# Fitting a helical minibinder to ribosomal protein L19

The site on this target, Streptococcus 50S ribosomal protein L19, mixes two kinds of chemistry. Its strands and loops carry oily side chains close to charged ones, so a binder has to cover the former without cutting the latter off from water or a polar partner.

Every structure and binding outcome here was computed by a prediction model, and none was measured in an assay.

Target sequence: MKLEINNNIQIDNETEMIHEIHDCQFIEKGSYVYLNYINAEGERVVIKANHEELLMTRFSNPKSVMRFHRETPALVNIPTPLGVQHLITETSHYQFDLSQQRLHINYVLKQTETGDCFANYELRIQWY

Starting binder, 92 residues: LSRRIRRLIRKALRLARKKKASRAVKVLIRGMEALAPYLGSEEALEKVEKIVVLAEDPTPEAAIVINIYAYQVLKMARRARRRANGEPDDDD

This is the structural model for those sequences.
């Protein structure tokens, strides 16, 4: 199967689209789907999603987890050489369509301490 | 202080190019370079130093944090430029 990821990033009046296509393994378990792939750096990535939430885990050392929830802010801890950064994703649009094999998420990243929003994101995921 | 900040911004840009960081990272660092004359605080220096460290290995996680610090530095530089031009501050 193929996994296609489009991430449209808007920061400081600049727009960037990141487009990725990977071979993937698709698994359904309970109410969740799992999409497993290897990124360009050779690290395993697992996307776990249902109608309420999406978790994207990159198996780096230490691992990185991006979290999105349809109705509530989600805490994100980003490990870096400078320490763990604490952020929040706030999701304004969340669409999970299993029959079309698509996910569409609009979200912002905020800093937990200031509440400042520095970027707007549109994430589209499709497997086929 | 300003010269040191400018030198470190240029180092960050070289690293971002060499390590093939995302377009957003490179664009934001170039923006900081263009506004470097308006940067002269220890706060700006500390953020630029952190950007350099992260640019050594611009993983997706590092890129998020680079963008946070670069955005903050750009806001600082634009505020300083507005003050130098006699313009009112923004609510940002």
């Amino acid at each position: 199967m193929k996994l296609e990821i489009n991430n449209n990033i808007q920061i400081d009046n600049e727009t960037e689209m990141i487009h990725e296509i990977h071979d993937c393994q698709f698994i359904e378990k309970g109410s969740y789907v799992y999409l497993n792939y290897i990124n360009a750096e050779g690290e395993r990535v697992v996307i776990k999603a249902n109608h309420e939430e999406l978790l994207m885990t990159r198996f780096s050392n230490p691992k990185s987890v991006m979290r999105f929830h349809r109705e509530t802010p989600a805490l994100v801890n980003i490990p870096t050489p400078l320490g763990v950064q604490h952020l929040i994703t706030e999701t304004s649009h969340y669409q999970f369509d299993l029959s079309q094999q698509r996910l569409h998420i609009n979200y912002v990243l905020k800093q937990t301490e200031t509440g400042d929003c520095f970027a707007n994101y549109e994430l589209r995921i499709q497997w086929y | 202080l300003s010269r040191r900040i400018r030198r470190l911004i240029r180092k960050a840009l070289r690293l971002a190019r060499k390590k093939k960081a995302s377009r957003a990272v490179k664009v934001l660092i170039r923006g900081m370079e263009a506004l470097a004359p308006y940067l002269g605080s220890e706060e700006a220096l500390e953020k630029v130093e952190k950007i350099v460290v992260l640019a050594e290995d611009p993983t997706p996680e590092a890129a998020i944090v680079i963008n946070i610090y670069a955005y903050q530095v750009l806001k600082m530089a634009r505020r300083a430029r507005r003050r130098a031009n006699g313009e009112p501050d923004d609510d940002d």

Each trial made replacements in the template, meaning the best design up to that point, and was compared with it.

## Trial 1: Y71->W

Y71, on the binder's fourth helix, rested against target F118. With tryptophan there, the design scored about level with the template and was not kept. The larger ring also reached target I11 and D116, but binder R23 lost a hydrogen bond, possibly offsetting the gain.

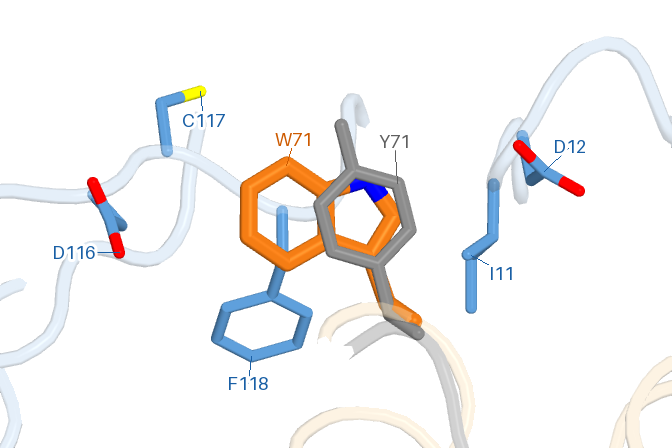
Y71->W near target I11, D116 and F118, with the old side chain gray, the new one orange and target residues blue. Dashes in these pictures mark polar contacts in a single prediction; the description keeps to bonds found in a majority of the models.

## Trial 2: L54->F + E61->R

L54 on helix 3 touched target T80 and L82. E61 on helix 4 formed a salt bridge with target R58, hydrogen-bonded to S64 and touched I78. The calculation strongly disfavored the pair and could not place the binder reliably. Arginine may have repelled R58, though the bulkier phenylalanine could also be responsible.

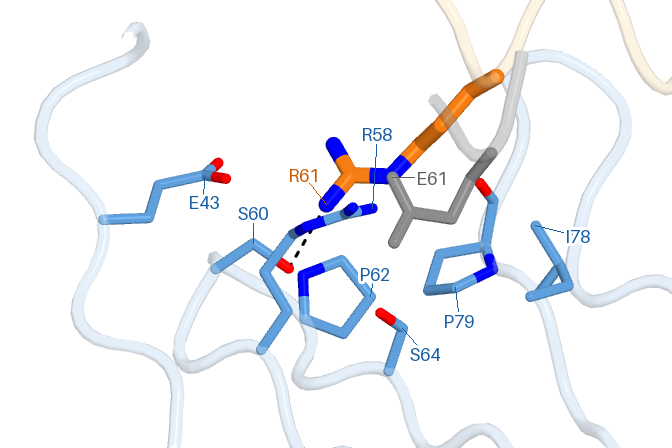
E61->R with target R58, S60, S64 and I78.

## Trial 3: I68->R + Y71->K

On helix 4, I68 lay against target L87, Q111 and F118, sharing that last contact with binder Y71. This variant scored far below the template, and its binding position was uncertain. Putting two charges against a largely oily patch was probably costly, since charged groups resist giving up their water.

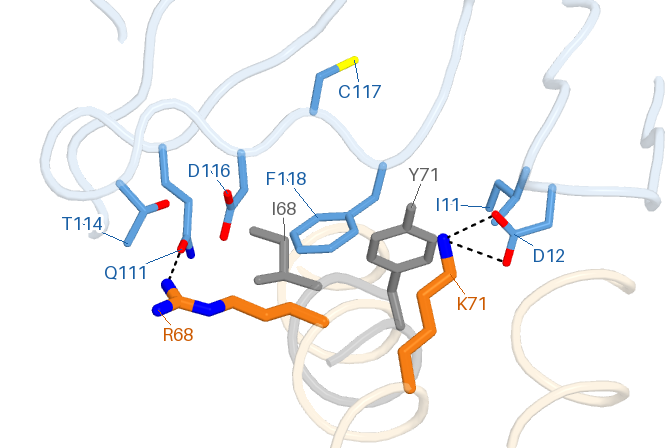
I68->R + Y71->K with target I11, Q111 and F118.

## Trial 4: R23->H

R23 on helix 2 hydrogen-bonded to the backbone of target T15. Histidine made little difference, and arginine stayed. The new residue leaned on target E16 and made a backbone hydrogen bond to it, apparently an even exchange.

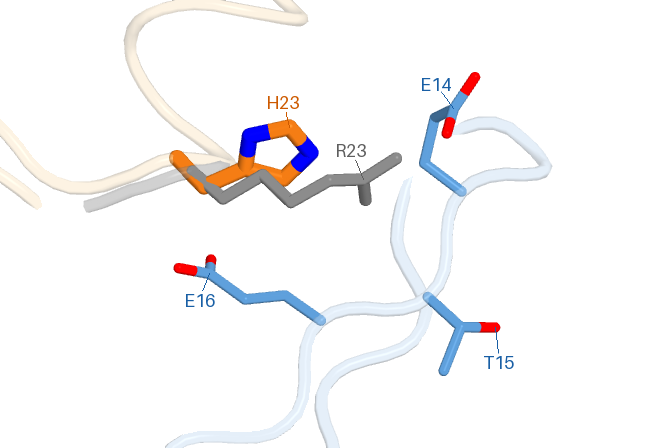
R23->H beside target E14, T15 and E16.

## Trial 5: G31->K

G31 on helix 2 had no lasting contact with the target. The lysine variant scored above the template and took its place. K31 formed salt bridges with target D12 and E14, hydrogen-bonded to the D12 backbone and lay along E14. A long, positive side chain likely suited an acidic patch that glycine could not reach.

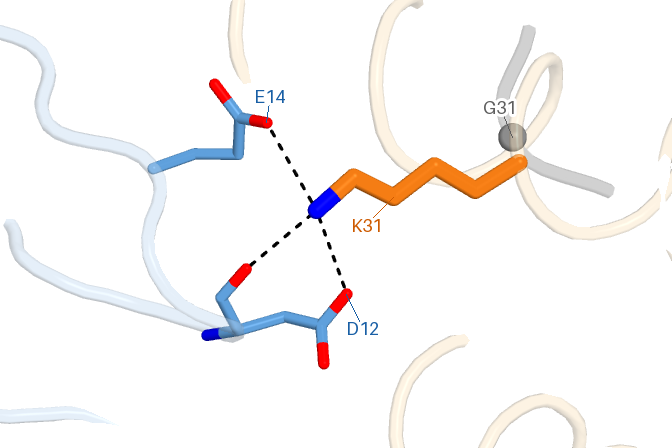
G31->K with target D12 and E14.

## Trial 6: Q72->D

Q72 on helix 4 shared a hydrogen bond with target Q111. Aspartate was neither favored nor disfavored, so the template stood. The bond survived, and the new negative charge near target D116 brought no evident net penalty.

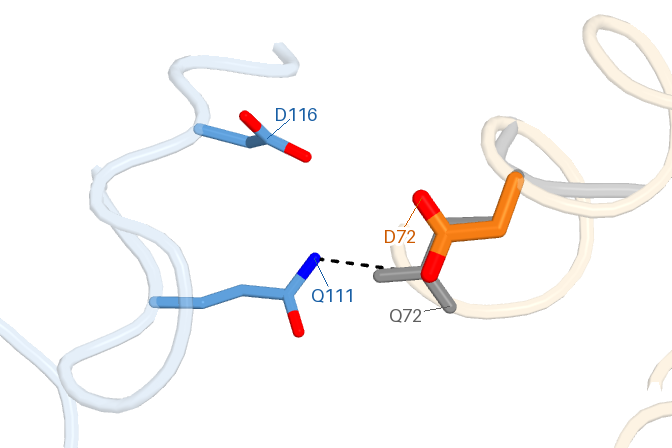
Q72->D with target Q111 and D116.

## Trial 7: E61->K + I64->G

Binder E61 engaged target R58, S64 and I78, while I64, a turn along helix 4, only grazed target L87, L109 and F118. Together, the replacements scored far below the template. K61 retained only the I78 contact, and G64 skimmed target F118 and Y121. Charge reversal near R58 is one plausible cause, and glycine's tendency to loosen helices is another.

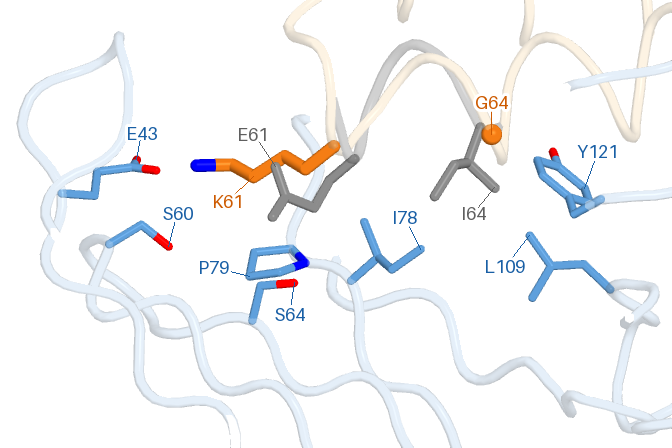
E61->K + I64->G with target S64, I78, L109 and Y121.

## Trial 8: K50->Y + R78->L

K50 on helix 3 leaned on target L82, and R78 on helix 4 made a salt bridge with target D12. The combination was heavily disfavored by the calculation, which gave no dependable arrangement of the complex. Leucine cannot form that bridge, but its effect could not be separated from the tyrosine's.

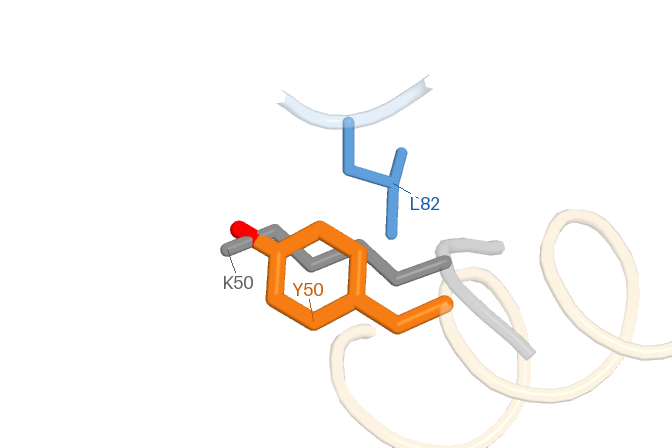
K50->Y beside target L82.

## Trial 9: Y71->F

In the current template, binder Y71 touched target I11 and F118. Removing its hydroxyl left the result essentially unchanged, and tyrosine was retained. Phenylalanine still met F118, though not I11, suggesting that the hydroxyl contributed little.

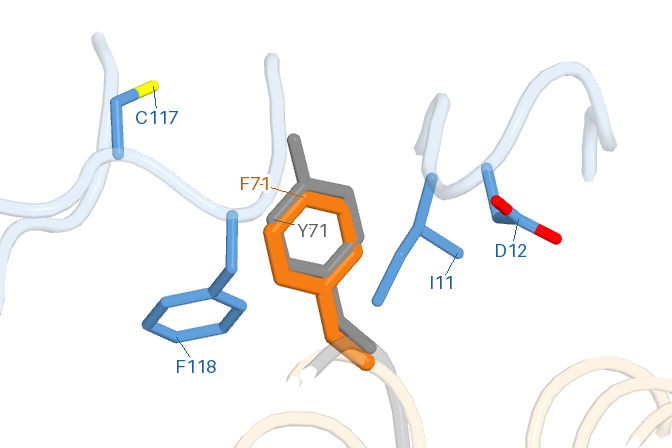
Y71->F with target I11 and F118.

## Trial 10: A24->L

A24 on helix 2 held target E16 through a backbone hydrogen bond. The calculation favored leucine, which joined K31 in the template. L24 preserved the bond and settled against target I9, I11, E14 and E16. Covering the two isoleucines probably outweighed the contacts that binder R23 and L28 lost with target E16 and D12, respectively.

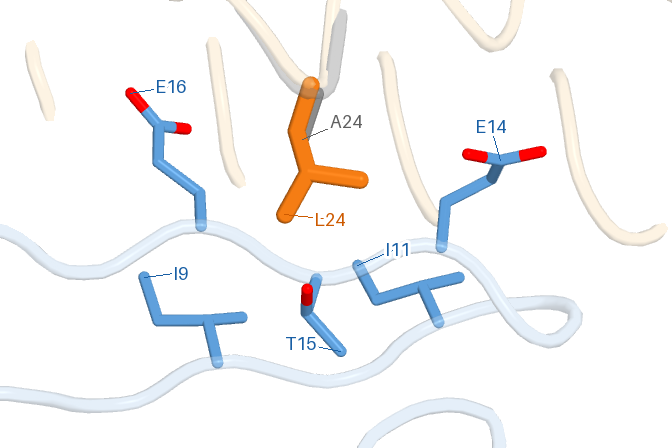
A24->L among target I9, I11, E14 and E16.

## Trial 11: E61->Y

Binder E61, the partner of target R58, S64 and I78, was now replaced alone. Tyrosine scored on a par with the template and was not adopted. Its ring lay against R58, while binder I64 gained contact with I78. The salt bridge therefore seemed dispensable, at least when other packing was available.

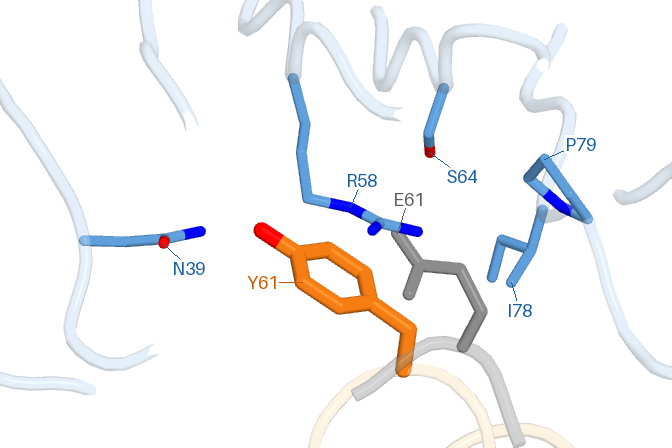
E61->Y with target R58, S64 and I78.

## Trial 12: R78->Y

Binder R78 paired its charge with target D12. The calculation had no clear preference for tyrosine, so arginine remained. Y78 touched and hydrogen-bonded to D12, and binder L74 also reached that residue, which may have compensated for the missing salt bridge.

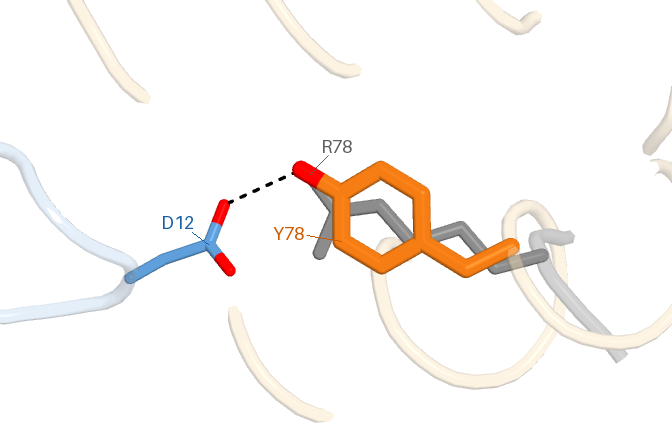
R78->Y beside target D12.

## Trial 13: L24->W

Binder L24 sat among target I9, I11, E14 and E16. Tryptophan scored far below it. The ring touched the same residues and hydrogen-bonded to the I9 backbone, but position 24 lost its backbone bond to E16. Binder R23 traded its hydrogen bonds with target T15 and E16 for a salt bridge and packing with E16, and binder V27 left E14. The bulky ring likely disturbed how helix 2 sat against the strand.

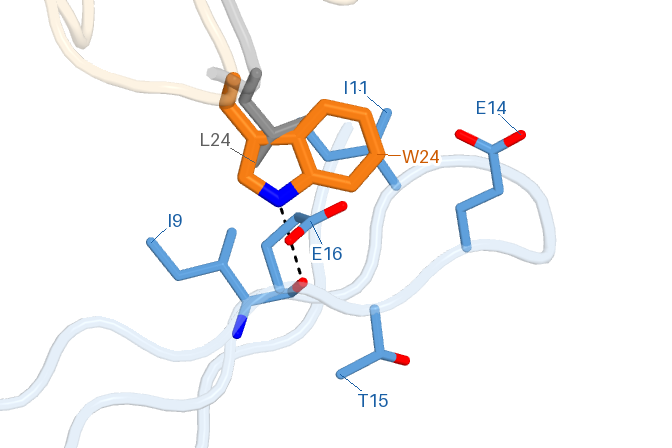
L24->W among target I9, I11, E14 and E16.

## Trial 14: N67->I + Y71->F

On helix 4, N67 contacted target I11, and Y71 now touched target D12 and F118. This more hydrophobic pair was disfavored by the calculation. I67 added F118 and F71 added I11, so the local contacts do not explain the drop, although binder R23 lost its backbone bond to target E16. Because Y71->F alone had been neutral in an earlier template, suspicion falls on isoleucine or the combination.

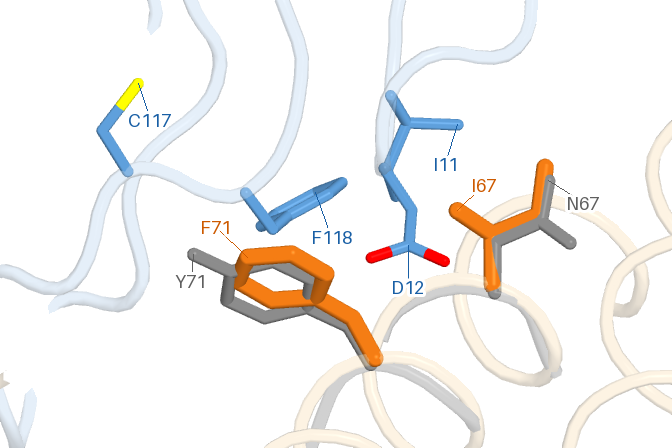
N67->I + Y71->F with target I11, D12 and F118.

## Trial 15: Y69->E

Y69 on helix 4 only brushed target Q85. The glutamate variant scored much like the template and was set aside. E69 made no persistent contact, consistent with a position at the edge of the interface.

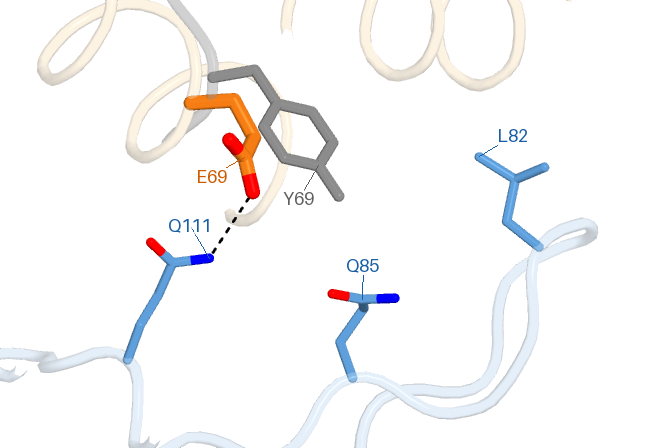
Y69->E with target L82, Q85 and Q111.

## Trial 16: P60->Y + I68->M

P60, early in helix 4, touched target R58, while binder I68 met target L87, Q111 and F118. The pair scored above the template, and both were carried forward. Y60 stayed against R58, and M68 exchanged L87 for target Q85. Farther along, binder L74 reached target D12 and binder K75 formed a salt bridge with target D116. An aromatic face can suit arginine, and flexible methionine may have let the helix settle, but neither replacement was tested alone.

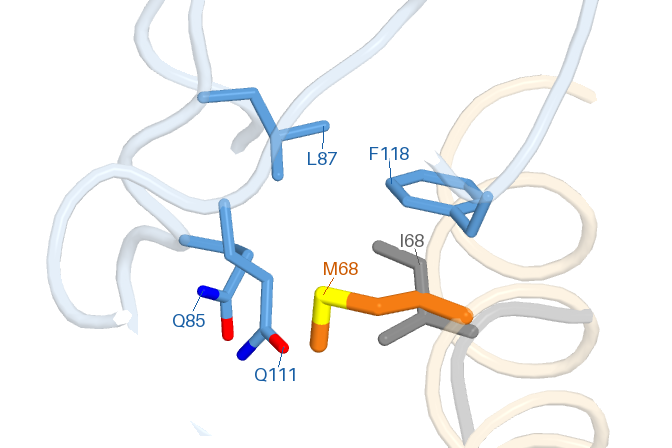
I68->M with target Q85, L87, Q111 and F118.

## Trial 17: E61->Q

Binder E61 now bridged to target R58, hydrogen-bonded to S60 and S64, and touched I78. Glutamine scored about the same, leaving the template intact. Q61 kept the S64 bond and rested on R58 and I78, again suggesting that a negative charge was optional here.

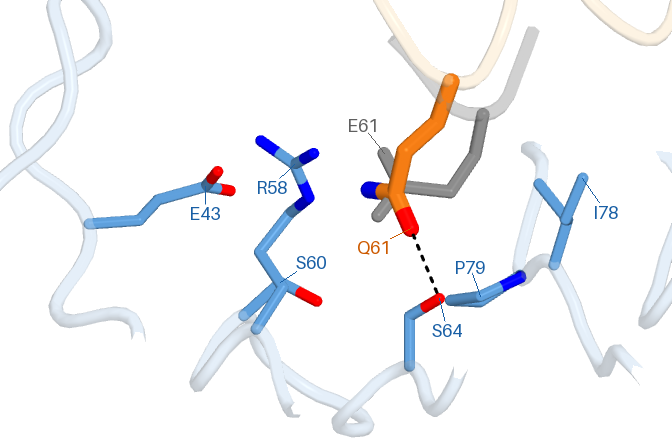
E61->Q with target R58, S60, S64 and I78.

## The final design

The best design combined G31->K + A24->L + P60->Y + I68->M. It scored far above the start, and its interface was predicted with confidence.

Final sequence: LSRRIRRLIRKALRLARKKKASRLVKVLIRKMEALAPYLGSEEALEKVEKIVVLAEDPTYEAAIVINMYAYQVLKMARRARRRANGEPDDDD

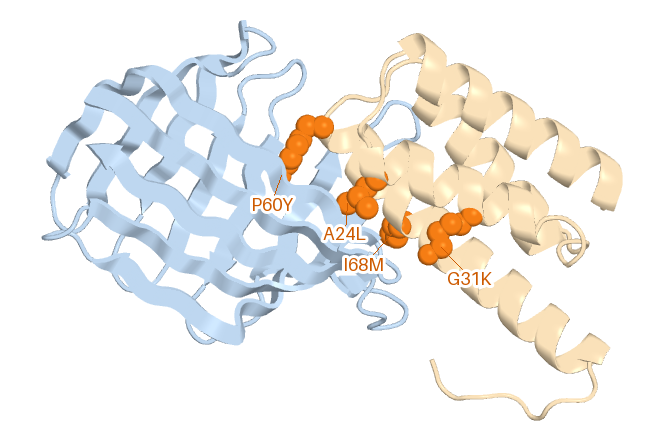
The final complex, with the target pale blue, the binder pale orange and side chains that differ from the start as orange spheres.

## What this target wants from a binder

On binder helix 2, the predictions favor a medium-sized hydrophobic residue at 24, covering target I9 and I11 while preserving the backbone bond to E16. They also favor lysine at 31, facing target D12 and E14. On helix 3, K50, V53 and L54 cover target L82 in the model, though none was varied alone.

On helix 4, the predictions favor tyrosine at 60 together with methionine at 68. All three aromatic residues tried at 71 served about equally against target F118. Polar contacts allow some latitude: binder position 61 accepted glutamate, glutamine or tyrosine, 72 accepted glutamine or aspartate, and 78 accepted arginine or tyrosine.

The clearest thing to avoid is tryptophan at 24. The predictions also argue against positive charge at 61, 68 and 71, and against Y50, F54, G64, I67 and L78 in the binder, with the caution that each was tried only as part of a pair.